Side-chain requirements of a minibinder against a fungal ricin B lectin domain

The target is a ricin B lectin domain-containing protein from the Aspergillaceae, possibly represented here by a single domain. Its site combines an exposed strand near the C-terminus with a neighbouring surface of strands and loops bearing aromatic, aliphatic and charged side chains. All outcomes are predictions drawn from modelled target–binder complexes, so neither structures nor binding have been measured.

Target sequence: MANQTVVNPRNSYISTTLDPGTWYRLTNAYLGPSFSLDVGNDGVLKMSPSSNSSGQHWQLLPQFSSGTYKIRSMLLGAENVLDIHGNDKTKPHVAREGNYSGQMWTLDGWGDSTWRLFNPFSGDHLRLDTYADTHEPFMSDGDHSGQHWTLTPIRSMLAPTVVRTQDPKIYTTRGYCNLMIYH

Starting binder sequence: MSFLERFKALAKTEEGAERLADILASMSKSYREELVKAMAEHGIKLEVEVDDEEFFRQMKEAQ

Structure prediction before any mutation:
Amino acid sequence: MANQTVVNPRNSYISTTLDPGTWYRLTNAYLGPSFSLDVGNDGVLKMSPSSNSSGQHWQLLPQFSSGTYKIRSMLLGAENVLDIHGNDKTKPHVAREGNYSGQMWTLDGWGDSTWRLFNPFSGDHLRLDTYADTHEPFMSDGDHSGQHWTLTPIRSMLAPTVVRTQDPKIYTTRGYCNLMIYH
Amino acid sequence: MSFLERFKALAKTEEGAERLADILASMSKSYREELVKAMAEHGIKLEVEVDDEEFFRQMKEAQ
């Protein structure tokens, strides 16, 4: 049973750090920590028993000009993001990245240390929620416990194999990225 | 505070640069190109090469 309209102090989420280099598990107050937002190879969302499946690991990529995020699953890789079906503004799924408003997600605090998730295609009154009987994700209005999301960090398990400490340039190699920084 | 200022701060330290490499690797190519351009406009040149498939492979194996 959802509790309340809690006033959110606007800046508290900066200290909790929605970091694009961190992967998150998403759970909500209705289903508790035992069920996580999940996606299969077909792009279909569900709330599944929490596990280490890559389909339950989500990344938030900030967009420069707005405070919104593209949200990617570890399972479906770089080309696919959380989106809304074009024919039904209540129906989320994962789809190929593009310049679509249903892929531009705002995470805004409820004031109780949980987040509400919404996008311009669905509108700011429809937020990510879970059906009571099927546990399927959907977009709904109001304030229900299924709309109160917790983002739990799943730390990167990758440690540097070799770290170079050259002072004038910083070289970072992890087998997938070579980066040089010039000031 | 813009996200760009956060990325600029990461670029200033060795630990931050390692984090920035991971973040860049996780980005789409178009977003990465946009970030590189924005950083250059603020005096920080980034040269980056990313193998997206290897990044995601390693992320999945770390699970």

The 63-residue binder has four helices and a strand, which pairs with the target's Tyr176–Tyr182 stretch. Each design places substitutions in the template, the best binder so far, and is compared with it.

The first design, p.Phe7Tyr with p.Glu18Gly, scores far above the starting binder. In helix 1, Phe7 rests on target Phe64, whereas Tyr7 lies against target Asp19 and Pro20 and hydrogen-bonds to Asp19 and the Gly21 backbone. Position 18, in helix 2, only grazes the target with either residue. The added hydroxyl plausibly helps by giving the ring polar partners, although the substitutions are not separated. Both enter the template.

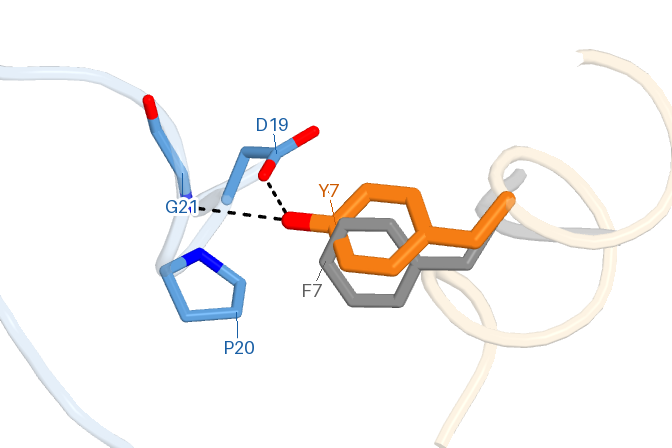
Binder p.Phe7Tyr beside target Asp19, Pro20 and Gly21, with the old binder laid onto the new pose; in close-ups the old side chain is gray, the new orange and target residues blue. Each close-up shows one of several predicted models, with close polar atoms joined by dashes; the text goes by what most predictions agree on, which may be fewer bonds.

With p.Ala17Phe and p.Leu24Asn, both in helix 2, predicted binding is far weaker. In the template, Ala17 touches target Tyr171 and Leu24 meets target Leu179. The variant cannot be placed reliably, so its contacts are unknown. A bulky ring may crowd position 17, or a polar amide may suit the leucine partner poorly. Neither is kept.

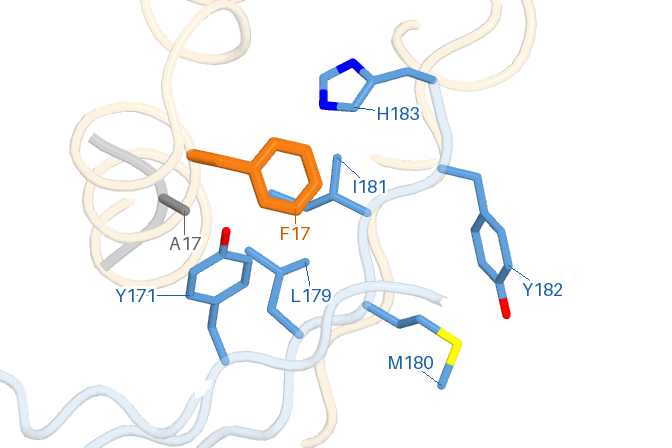
Binder p.Ala17Phe, laid onto the earlier pose, with target Tyr171 and Leu179–His183.

The helix 1 pair p.Arg6Ile and p.Tyr7Arg underperforms severely in silico, and no dependable complex emerges. It removes both the salt bridge from Arg6 to target Asp19 and the tyrosine ring beside it. Isoleucine cannot pair with a charge, and a flexible arginine may replace the ring poorly. The template stands.

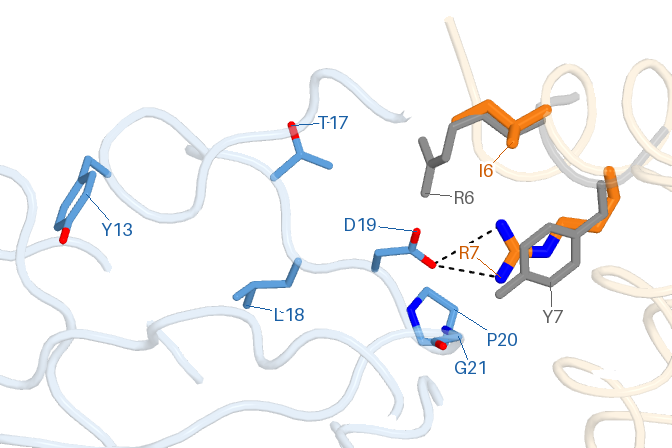
Binder p.Tyr7Arg and p.Arg6Ile with target Tyr13 and Thr17–Gly21.

Combining p.Leu20Phe with p.Lys45Gly puts the design far behind in the prediction. Leu20, in helix 2, sits against target Leu179, which the phenylalanine hardly reaches. In the strand, Gly45 retains backbone pairing with target Tyr182 but has no side chain to lay against it. Lost packing at either position, or glycine's flexibility, could be responsible, and both are discarded.

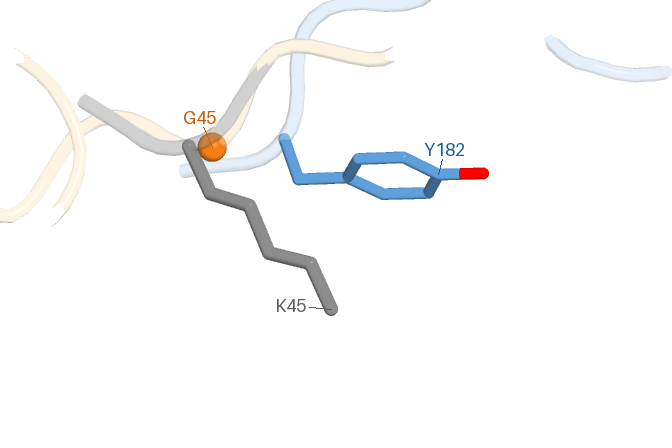
Binder p.Lys45Gly beside target Tyr182, with the old binder laid onto the new pose.

A design carrying p.Phe3His and p.Ala62Gly comes out ahead in the prediction. Phe3, in helix 1, contacts target Pro20 and Pro62. His3 keeps Pro62, adds Gln63, Gly67 and Tyr69, and hydrogen-bonds to the backbone of the target's Ser66–Thr68 loop. Binder Arg6 now bonds to target Tyr69, and Tyr7 to the Pro62 backbone. In helix 4, Gly62 gives up alanine's contacts with target Met157 and Leu158. A polar ring suited to the loop's exposed backbone is the likelier source of the gain, and both substitutions are carried forward.

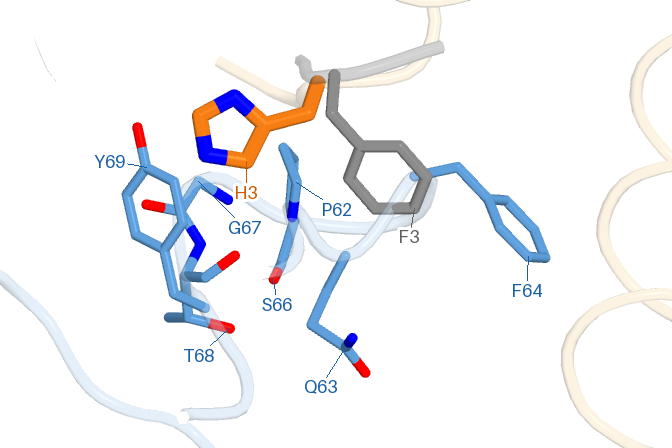
Binder p.Phe3His with target Pro62–Phe64 and Ser66–Tyr69, the old binder laid onto the new pose.

Substitutions p.Leu24Arg and p.Met27Ala score far below the template, leaving no trustworthy pose. They remove the contact of Leu24 with target Leu179 and that of the loop residue Met27 with target Leu61. Both polar replacements of Leu24 accompany heavy predicted losses, suggesting a need for hydrophobicity there, though neither is tested alone. The pair is dropped.

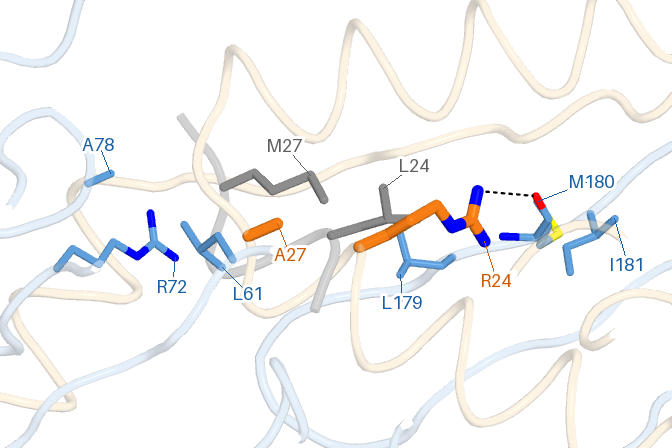
Binder p.Met27Ala and p.Leu24Arg with target Leu61, Arg72, Ala78 and Leu179–Ile181.

Predicted binding is essentially unchanged by p.Arg6Glu with p.Glu49Leu. Glu6 loses the arginine's hydrogen bonds to target Tyr69 and the Leu18 backbone, while binder Glu14 gains a possibly compensating salt bridge to target Arg164. Strand position 49 pairs with target Asn178 through its backbone, which leucine does equally well. The template is retained.

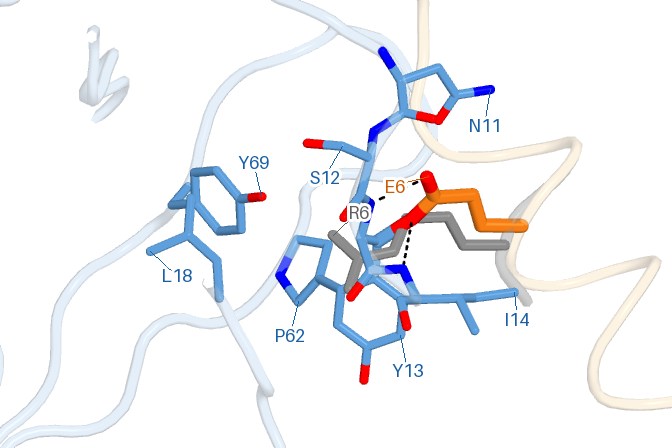
Binder p.Arg6Glu with target Asn11–Ile14, Leu18, Pro62 and Tyr69.

The design with p.Lys45Asn and p.Phe56Glu outperforms the template by a wide margin in silico. Asn45 preserves both backbone pairing and packing with target Tyr182. In helix 4, Phe56 lies on target Trp23, Met74, Gly77 and Ala78, whereas Glu56 forms a salt bridge with target Arg72. Binder Ser28 and Lys29 also gain contacts with target Glu97 and Glu79, respectively, while Met27 leaves target Leu61. Charge pairing probably suits this spot better than aromatic packing, although Asn45 may contribute. Both join the template.

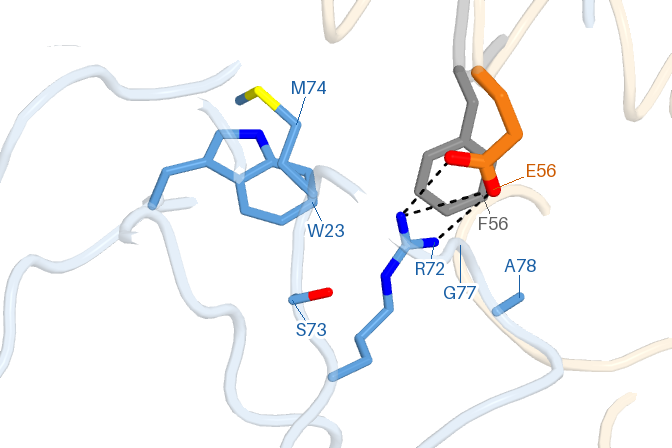
Binder p.Phe56Glu with target Trp23, Arg72–Met74, Gly77 and Ala78.

Introducing p.Glu15Ile and p.Asn45Met weakens predicted binding. Position 15, in helix 2, has no persistent target contact before or after, and Met45 engages target Tyr182 as asparagine does. Binder Ile44 loses its contact with target His183, and the end of helix 4 loosens, but the local contacts offer no clear explanation. Neither is adopted.

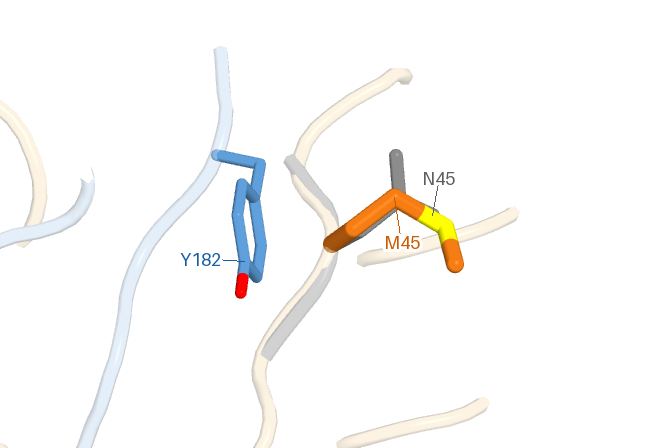
Binder p.Asn45Met beside target Tyr182.

The pair p.Ile23Tyr and p.Tyr31Trp also scores below the template. Position 23, in helix 2, meets target Pro20 either way. In helix 3, Trp31 extends the tyrosine's packing on target Gln63 and Phe64 to Leu61, Pro62 and Lys70, but forfeits its hydrogen bond to the Phe64 backbone. Broader contact brings no predicted advantage, perhaps because one of the larger rings fits awkwardly, and the template stays.

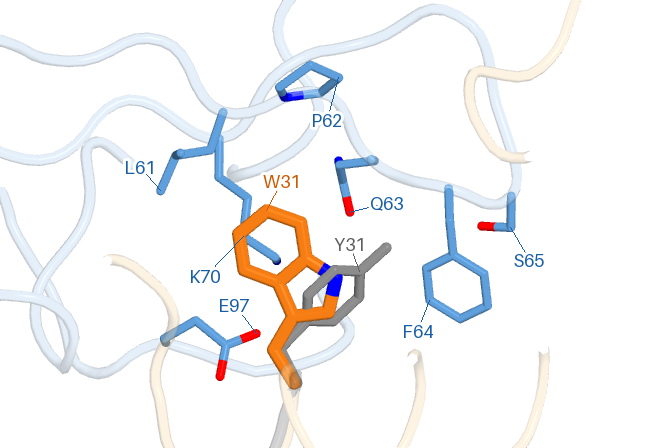
Binder p.Tyr31Trp with target Leu61–Ser65, Lys70 and Glu97.

With p.Glu15Met and p.Glu56Lys, the design falls far behind in the prediction. Position 15 remains unengaged, while Lys56 loses the salt bridge to target Arg72 and finds no lasting partner. The binder's contacts with target Glu79 and Glu97 recede too. Repulsion between lysine and arginine is a reasonable inference, consistent with the earlier gain on introducing glutamate. Glu15 and Glu56 remain.

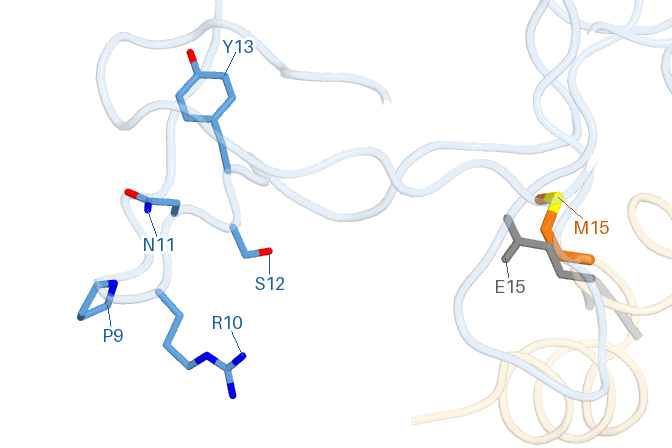
Binder p.Glu15Met with target Pro9–Tyr13.

Predicted binding is much weaker for p.Gly16Ile with p.Met59Asp. Neither residue at position 16, in helix 2, holds a target contact. Met59, in helix 4, lies against target Trp23 and Met157; Asp59 leaves Met157 but hydrogen-bonds to Trp23 and forms salt bridges with target Arg72 and Arg155. These may not repay the cost of burying a charge in place of methionine, or isoleucine may disturb the binder's fold. Both are rejected.

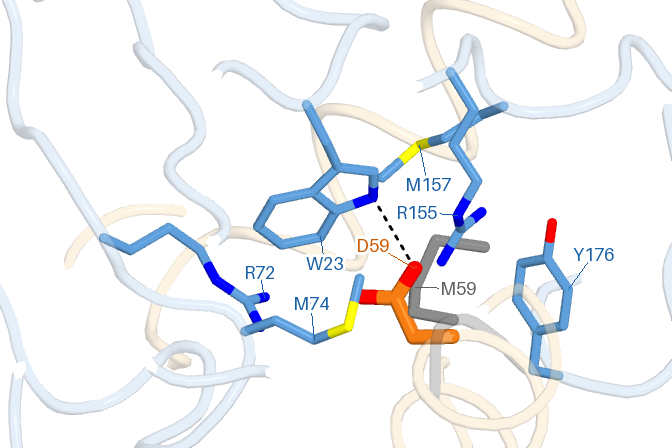
Binder p.Met59Asp with target Trp23, Arg72, Met74, Arg155, Met157 and Tyr176.

The combination of p.Glu15Asp and p.Tyr31Ala scores level with the template and does not replace it. Asp15 merely brushes target Pro160, and Ala31 abandons the tyrosine's packing and hydrogen bond around target Phe64. Position 31 thus appears dispensable, so the loss with Trp31 more likely reflects bulk, or the accompanying Tyr23, than the missing bond.

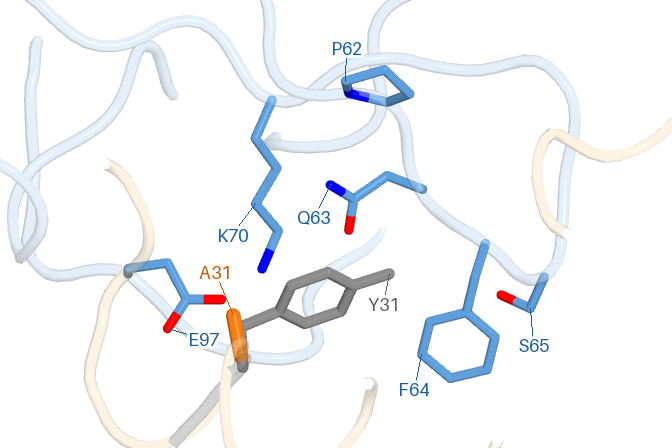
Binder p.Tyr31Ala with target Pro62–Ser65, Lys70 and Glu97.

Pairing p.Glu15Ile with p.Glu54Gln makes little difference in silico, and the template is kept. Ile15 again has no steady partner. In helix 4, Gln54 maintains the glutamate's packing on target Tyr176 and adds a hydrogen bond to the target's Gly175 backbone. Because Ile15 is tolerated here, its earlier pairing probably suffered from Met45.

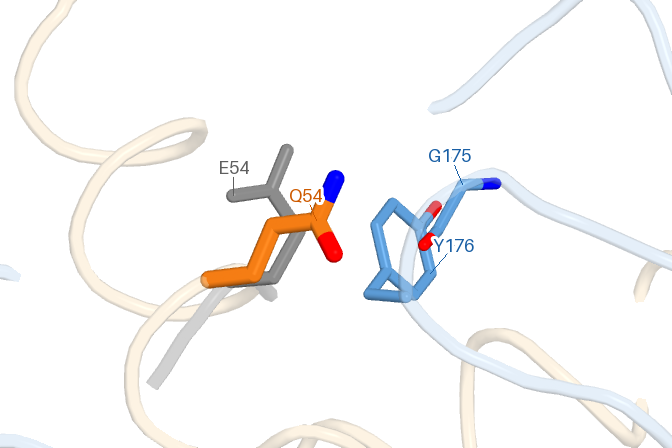
Binder p.Glu54Gln with target Gly175 and Tyr176.

The helix 2 substitutions p.Arg19Tyr and p.Ala25Tyr score well below the template, by a large margin, and are not kept. Position 19 only skims target Asp19 with either side chain. Tyr25 extends the alanine's contact with target Tyr176 to Cys177, but binder Asp22 loses its hydrogen bond to Tyr176. A large ring may crowd a space that suits alanine.

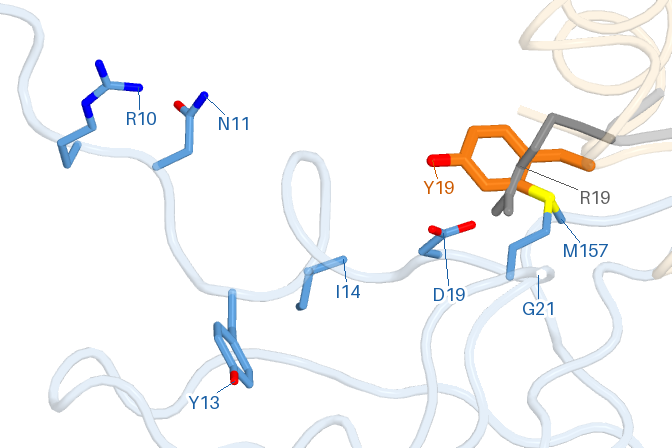
Binder p.Arg19Tyr with target Arg10, Asn11, Tyr13, Ile14, Asp19, Gly21 and Met157.

The best design overall carries p.Phe3His, p.Phe7Tyr, p.Glu18Gly, p.Lys45Asn, p.Phe56Glu and p.Ala62Gly. It has a confidently modelled interface and far stronger predicted binding than the starting binder.

Final binder sequence: MSHLERYKALAKTEEGAGRLADILASMSKSYREELVKAMAEHGINLEVEVDDEEFERQMKEGQ

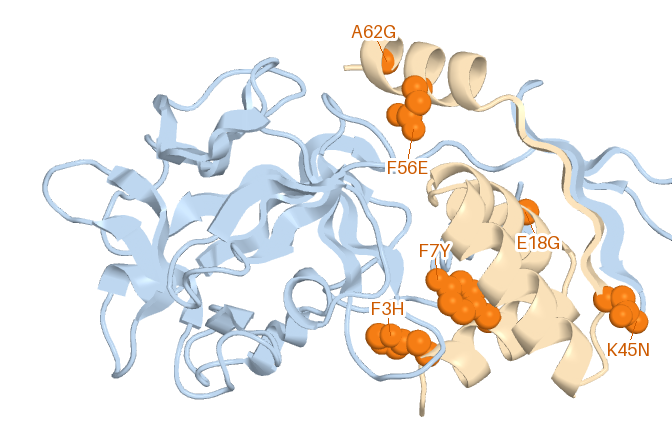
The final complex, with the target pale blue, the binder pale orange and side chains that differ from the start as orange spheres.

The predictions favor a binder whose residues 45–51 pair with the target's Tyr176–Tyr182 strand, supported by aliphatic Leu20 and Leu24 against target Leu179 and small residues at binder positions 17 and 25. Around the target's Pro62–Tyr69 segment, they favor rings able to hydrogen-bond, as binder His3 and Tyr7 do. In helix 4, they favor an acid at 56 facing target Arg72 and methionine at 59 against target Trp23 and Met157. Asparagine serves at binder position 45, while 15, 49 and 54 appear tolerant, as do glutamate at 6 and alanine at 31.

With the caution that every substitution is tested in a pair, the predictions argue against polar residues at binder position 24, arginine at 7, lysine at 56, aspartate at 59, glycine or methionine at 45, and larger aromatic side chains along helix 2.